# Side-chain swaps in a nanobody against a cyanobacterial Hfq-related protein

## The starting design

The starting design was a nanobody modelled against an Hfq-related domain-containing protein from Cyanophyceae.

Target sequence: MTEFNTGYPSVRRIQSFVKVKGEVEIKLLTNDVIIGKILWQDPHYLCVVDRSSTREFMIPRQAIAYVKA

Starting nanobody, numbered sequentially: QVQLQESGGGLVQAGGSLRLSCAASGGDIDYLTMAWFRQAPGKAREFAAGIDGLFSKTDYEDSVKGRFTISRDNAKNTMYLQMNSLKPEDTAVYYCAAFPVGSSSDFHGLSNYDYWGKGTQVTVSS

Co-folded model of the target and the binder:
């Protein structure tokens, strides 16, 4: 939808979480909370492996309320 | 592609110990769920121990709990199985197996594993 710019601070910060394999909390607009590690990001999605199920979730950026490190 | 190479098998007396190694190449074990399966003569291949790459969560078959320990050395890109208090019933070909993290929550399912080693023989004499 919007252009994806790898220079944006948010994109760079998320990429740093990917690099360090840091655990994050992601709250969705549905009120669901996912705790896990971000595998990758692209213009439309974050891919997160959930700690409890060890399953990947491809989360649309528009569905995210916040990312907590 | 990911390639897996087992080593460390051999002949050991009951009560003894062996350490199996599984060296991975073509992929980073931090992003693999890895497991040891074993196949005794005339039996189906069965899960023995597994470890998740991202969270290091482990799982063990009941018959090996307390005797076997799975571990990894990320610097060497290698998984290990320390086998203590070995019994004749542990005699089997041991296989290293892996699949990408996130693709399944089930460590036990043979069909979930994309990559397999050729196996290493462990023989426990009484």
């Amino acid at each position: 939808m919007t252009e994806f710019n790898t220079g944006y601070p948010s994109v760079r910060r998320i990429q740093s979480f990917v690099k360090v394999k840091g655990e994050v909390e992601i709250k969705l607009l549905t009120n669901d909370v996912i705790i896990g590690k971000i595998l990758w990001q692209d213009p439309h999605y974050l891919c997160v492996v959930d700690r409890s199920s060890t399953r990947e979730f491809m989360i649309p950026r528009q569905a995210i309320a916040y990312v907590k490190a | 592609q990911v390639q897996l190479q087992e080593s460390g098998g051999g002949l050991v007396q009951a009560g003894g110990s062996l350490r199996l190694s599984c060296a991975a190449s073509g992929g980073d074990i931090d992003y693999l769920t890895m497991a040891w399966f074993r196949q005794a003569p005339g039996k189906a291949r069965e899960f023995a121990a597994g470890i998740d790459g991202l969270f290091s969560k482990t799982d063990y078959e009941d018959s090996v709990k307390g005797r076997f320990t799975i571990s990894r050395d990320n610097a060497k890109n290698t998984m290990y199985l320390q086998m203590n208090s070995l019994k004749p019933e542990d005699t089997a070909v041991y296989y290293c197996a892996a699949f990408p993290v996130g693709s399944s929550s089930d460590f036990h399912g043979l069909s979930n594993y994309d990559y397999w080693g050729k196996g290493t023989q462990v023989t426990v004499s009484s």

All structures and outcomes here were computed, and no affinity was measured.

In the nanobody's CDR1, Asp30 formed a salt bridge with target Lys21, while Tyr31 lay against Lys21 and Leu39. In CDR2, Leu54 and Phe55 covered a patch of strands around target Lys37 and Val49, and Lys57 hydrogen-bonded to the backbone of the target's loop at Arg51 and Ser52. CDR3 ran beside target Thr54 to Glu56, making backbone hydrogen bonds through Gly102. Each step altered the best design so far, called the current lead.

## K57E

The K57E swap sharply decreased predicted affinity, leaving no reliable pose. The nanobody's lysine had hydrogen-bonded to the backbone of target Arg51 and Ser52. Its ammonium group can donate to carbonyl oxygens, whereas glutamate cannot and would probably be repelled.

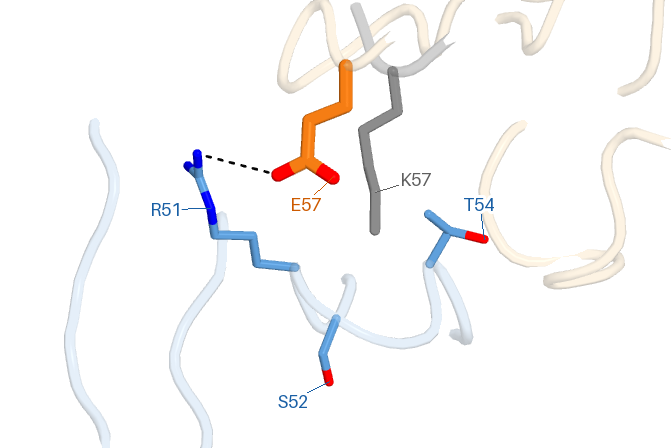
K57E beside target Arg51, Ser52 and Thr54, with the old side chain gray, the new one orange and target residues blue. Here and below, any dashes link polar atoms that lie close in one sampled model; some don't hold up in repeat predictions, and the text doesn't count them.

## L54F and F107Y

Together, L54F and F107Y increased predicted affinity and gave a new lead. In CDR2, Phe54 kept leucine's backbone hydrogen bond to target Lys37 and its packing against Lys37, Leu39 and Val49, perhaps covering this largely nonpolar surface more fully. In CDR3, Tyr107 grazed target Thr54, where phenylalanine had made no lasting contact. Nanobody Asp52 also settled against that threonine. Neither swap could be credited separately.

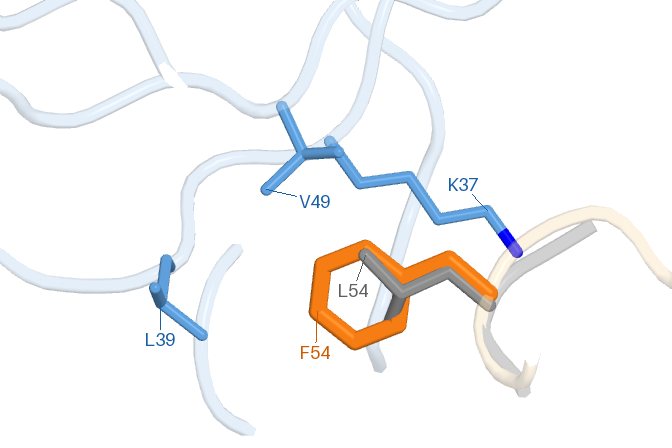
L54F with target Lys37, Leu39 and Val49.

## Y31R

Predicted affinity was essentially unchanged by Y31R, and the lead kept Tyr31. Arginine exchanged tyrosine's packing on target Leu39 for hydrogen bonds to the backbone of Val18 and Leu39. It still lay against target Lys21, where like charges may have offset the new bonds.

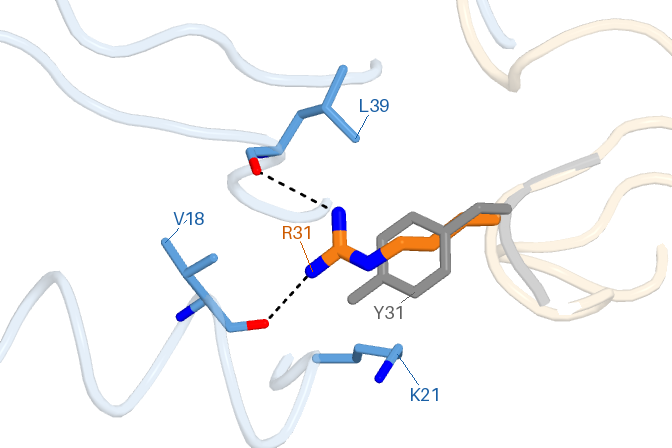
Y31R with target Val18, Lys21 and Leu39.

## D30M

With D30M, predicted affinity fell steeply and the complex could not be modelled with confidence. Aspartate had both touched and paired electrostatically with target Lys21. Methionine offers a lysine neither charge nor a good hydrogen-bond acceptor, which may explain the loss.

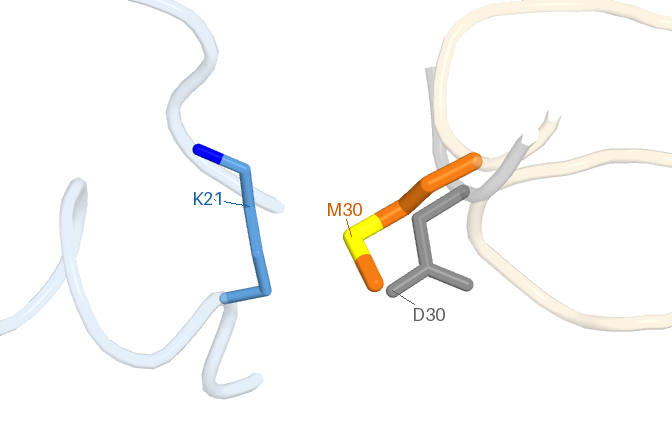
D30M beside target Lys21.

## F55Q

F55Q caused a large decrease in predicted affinity, and no dependable pose emerged. The nanobody's Phe55 had nestled among target Gly36, Lys37, Val49, Asp50 and Arg51. A flexible, polar glutamine presumably could not replace that broad nonpolar face.

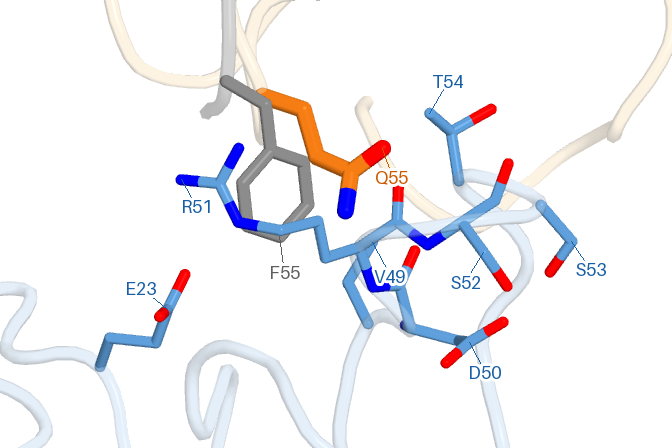
F55Q laid onto the earlier pose, near target Val49, Asp50 and Arg51.

## F55I

The F55I swap also lowered predicted affinity greatly and left the placement uncertain. Isoleucine is hydrophobic but short and branched, so the target surface around Gly36 and Val49 appeared to need a ring's flatness or reach as well.

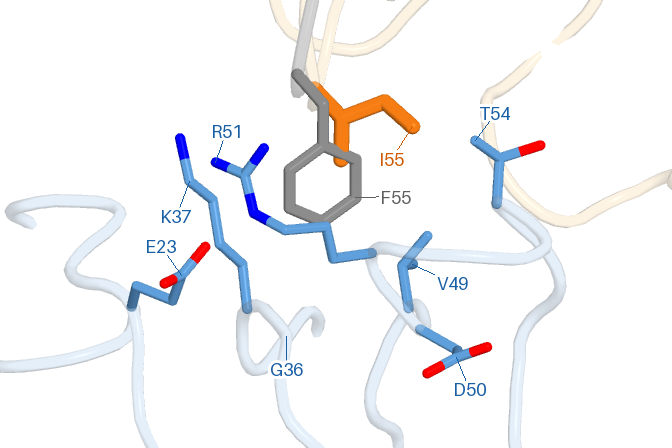
F55I laid onto the earlier pose, near target Gly36, Lys37 and Val49.

## K57W

Predicted affinity dropped far below the lead's with K57W, which yielded no trustworthy pose. Tryptophan is bulky and rigid and, like glutamate, lacks the ammonium group that probably suited the target backbone at Arg51 and Ser52.

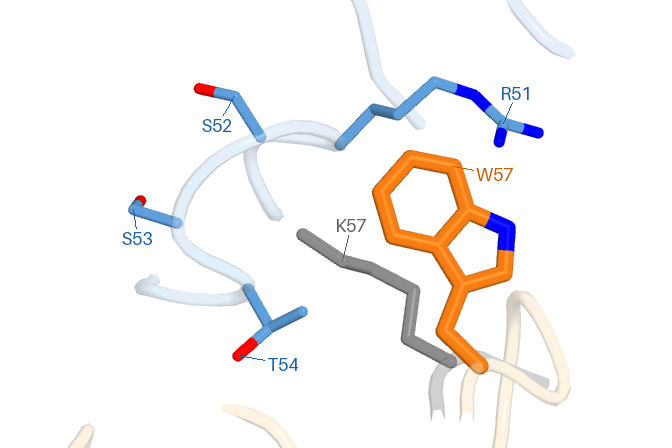
K57W laid onto the earlier pose, near target Arg51, Ser52, Ser53 and Thr54.

## Y31F and D52E

Combining Y31F with D52E decreased predicted affinity. Phe31 still rested on target Lys21 and Leu39, Glu52 still met target Thr54, and nanobody Tyr107 gained a hydrogen bond to that threonine. These contacts did not explain the decrease, which could have come from the missing hydroxyl, the longer acid or both.

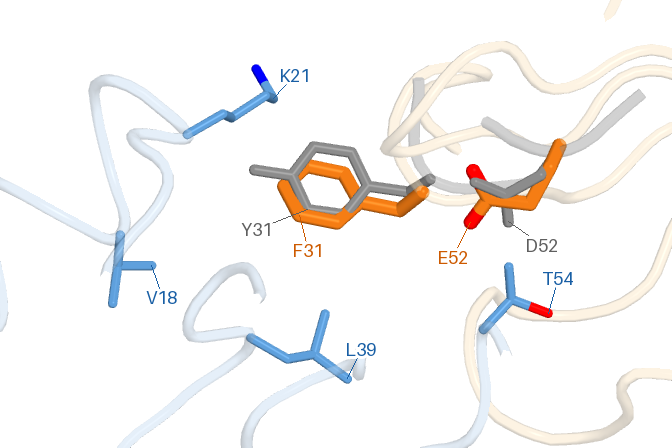
Y31F and D52E with target Val18, Lys21, Leu39 and Thr54.

## F55Y

F55Y produced a steep decrease in predicted affinity, with no convincing pose. Tyrosine only adds a hydroxyl to the ring that had lain among target Gly36, Val49 and Arg51, suggesting little room for a polar group at its tip.

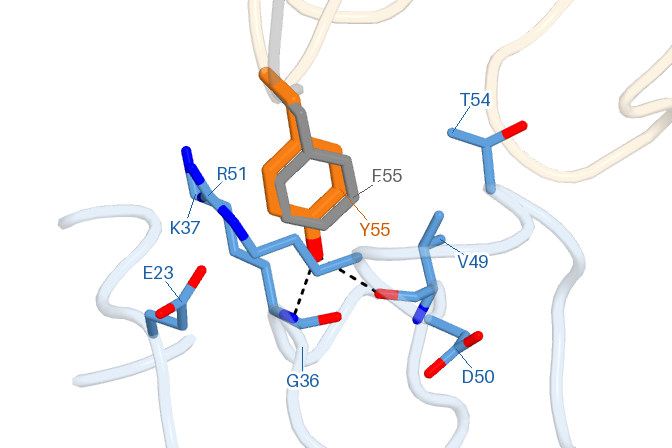
F55Y near target Glu23, Gly36, Val49 and Arg51.

## D52S and F55G

When D52S and F55G were made together, predicted affinity fell heavily and the pose became unreliable. Serine shortened the side chain that had touched target Thr54, and glycine removed the ring beside target Val49. Earlier steps made the missing ring the likelier cause, although this pair could not establish that.

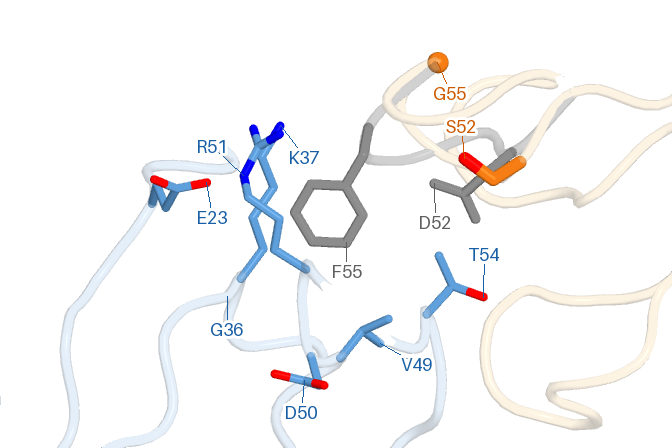
F55G and D52S laid onto the earlier pose, near target Gly36, Val49 and Thr54.

## S104D

The CDR3 swap S104D decreased predicted affinity. Like serine, aspartate only brushed target Thr54 and Arg55, forming no salt bridge with the arginine. Nanobody Asp28 gained one with target Lys21, while Asp52 lost contact with Thr54. These mixed changes offered no clear cause.

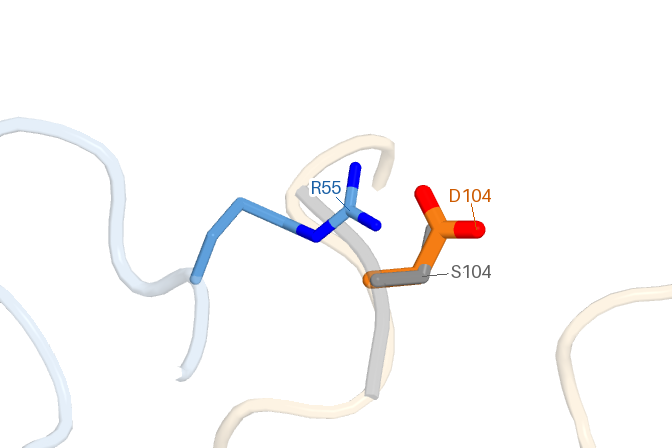
S104D beside target Arg55.

## Y31K

Predicted affinity went down with Y31K. Lysine gave up tyrosine's contact with target Leu39 and put a positive charge against target Lys21, while nanobody Asp52 slipped off target Thr54. Unlike arginine, it made no backbone hydrogen bonds, so the repulsion probably went uncompensated.

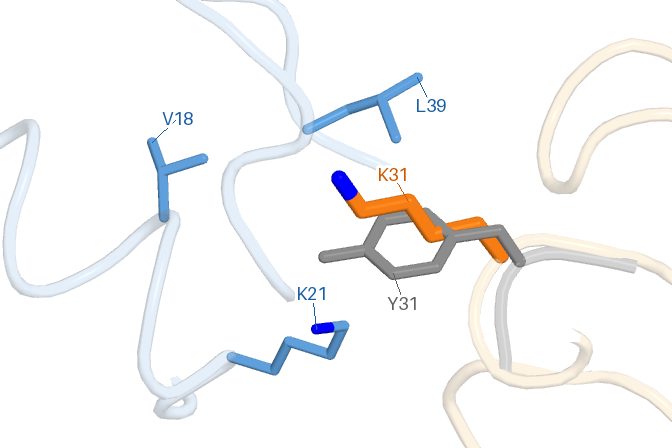
Y31K with target Val18, Lys21 and Leu39.

## D30Y

D30Y increased predicted affinity and joined Phe54 and Tyr107 in the lead. Tyr30 gave up the salt bridge but still lay against target Lys21 and formed a hydrogen bond to target Lys37, although nanobody Tyr31 lost contact with Lys21. The negative charge was therefore dispensable. Aspartate and tyrosine both offer an oxygen to a lysine, which may be what methionine lacked.

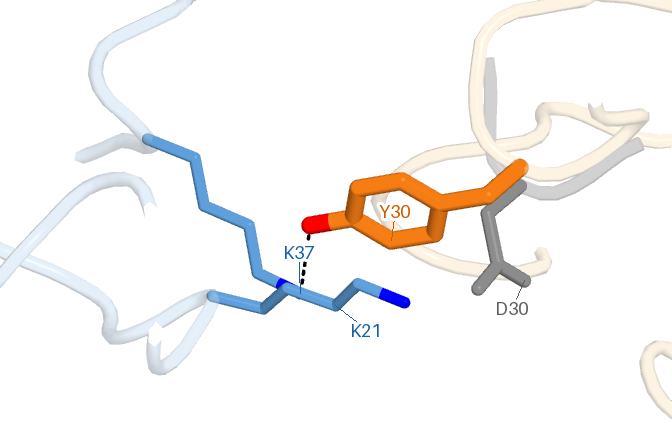
D30Y with target Lys21 and Lys37.

## F55N

Against this lead, F55N brought a large decrease in predicted affinity and no credible pose. Small, polar asparagine probably left bare much of the target surface that phenylalanine had covered around Gly36 and Val49.

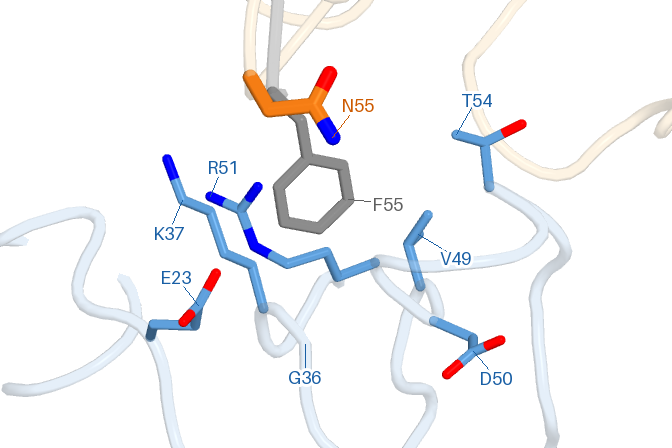
F55N laid onto the earlier pose, near target Gly36, Lys37 and Val49.

## G109D

G109D left predicted affinity about level and was not carried forward. Neither glycine nor aspartate at this CDR3 position made lasting contact with the target, so the added charge apparently had little to act on.

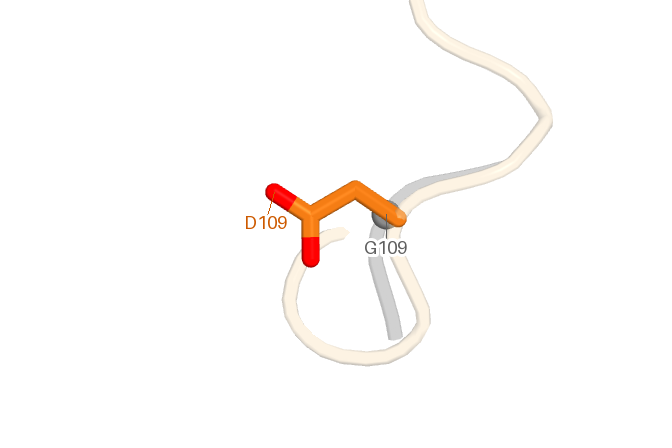
G109D, with no target residue close enough to be drawn.

## F55W and S104R

Paired, F55W and S104R decreased predicted affinity. Trp55 preserved phenylalanine's contacts and added a hydrogen bond to target Glu23, but nanobody Lys57 lost its bond to the backbone of target Ser52. Arg104, like serine, only skimmed target Thr54 and Arg55. Tryptophan alone among the replacements for Phe55 retained a pose, consistent with a need for a flat ring without a hydroxyl at its tip. Its bulk may have disturbed Lys57, but either swap could have caused the decrease.

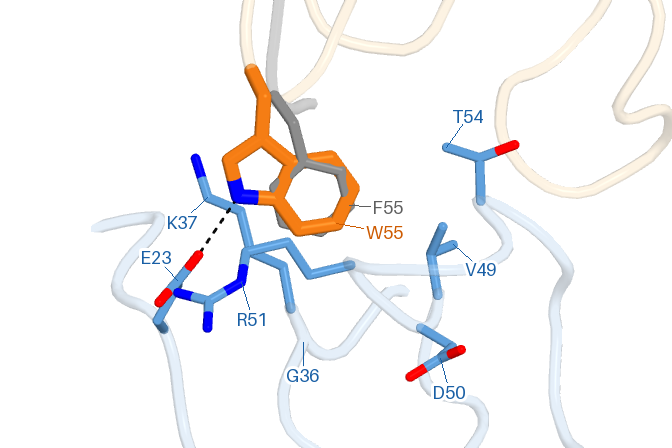
F55W near target Glu23, Gly36, Val49 and Arg51.

## S103D

A decrease in predicted affinity followed S103D in CDR3. Serine had only grazed target Arg55. Aspartate gained a backbone hydrogen bond to that residue but placed its negative charge near target Glu56, and repulsion probably outweighed the bond.

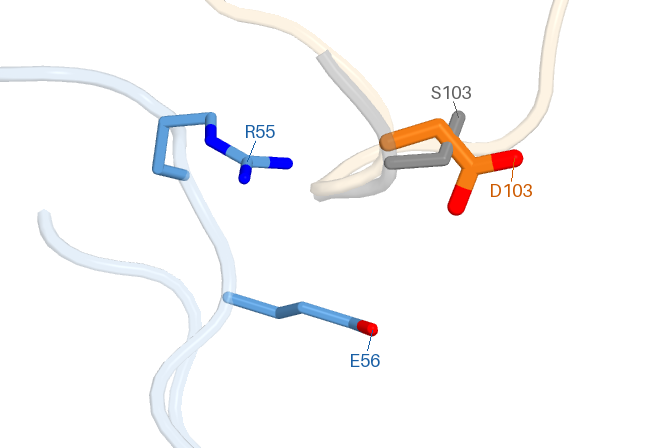
S103D with target Arg55 and Glu56.

## S103R

S103R increased predicted affinity and entered the lead. In place of serine's faint contact with target Arg55, arginine formed a salt bridge with target Glu56. Nanobody Lys57 came against target Thr54 and lost its backbone bond to Arg51, while nanobody Gly102 lost one to target Arg55. The opposite results of aspartate and arginine suggested that complementing Glu56 mattered more than those bonds.

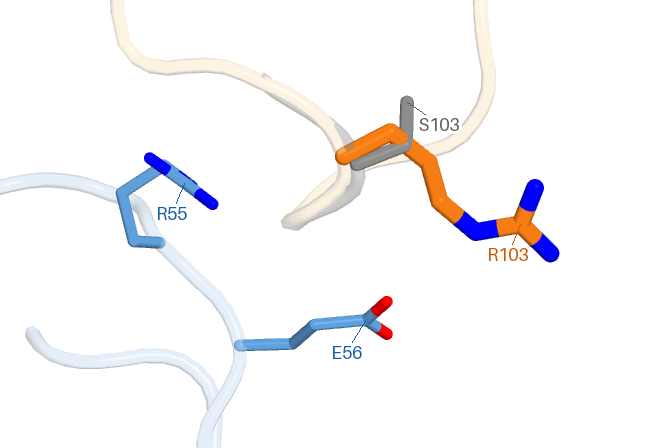
S103R with target Arg55 and Glu56.

## The final design

The best design carried D30Y, L54F, S103R and F107Y. Its interface was modelled with confidence, and its predicted affinity was far above the starting design's.

Final nanobody: QVQLQESGGGLVQAGGSLRLSCAASGGDIYYLTMAWFRQAPGKAREFAAGIDGFFSKTDYEDSVKGRFTISRDNAKNTMYLQMNSLKPEDTAVYYCAAFPVGRSSDYHGLSNYDYWGKGTQVTVSS

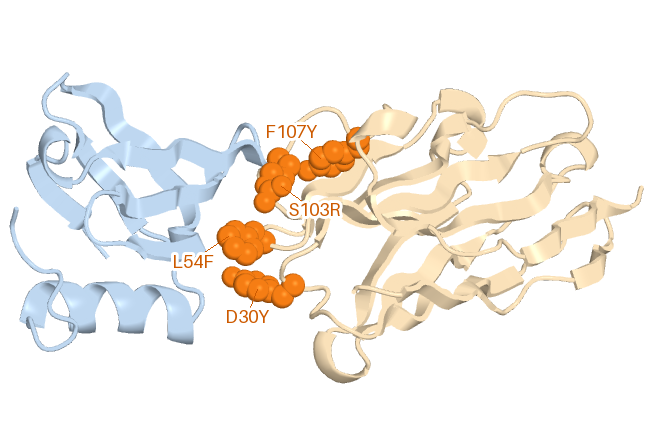
The final complex, with the target pale blue, the nanobody pale orange and side chains that differ from the start as orange spheres.

## What the target wants from a binder

The predictions favored an aromatic center in CDR2. Binder Phe55, beside target Gly36 and Val49, had no successful substitute, and binder Phe54 covered target Lys37, Leu39 and Val49. Binder position 57 did best with lysine, which hydrogen-bonded to the target's loop backbone.

Around this center, the models favored tyrosine at binder position 30, between target Lys21 and Lys37, and arginine at 103, opposite target Glu56. Binder Tyr31 rested on target Leu39, though arginine served about equally in an earlier lead. Binder Gly102 bonded backbone to backbone with target Glu56, and binder Tyr107 hydrogen-bonded to target Thr54, although Tyr107 and Phe54 were only introduced together.

The predictions argued against smaller residues or tyrosine at binder position 55, glutamate or tryptophan at 57, methionine at 30, lysine at 31, and aspartate at 103 or 104. Added charge looked useful where it reached an opposite partner on the target, and a new hydrogen bond alone did not ensure higher predicted affinity.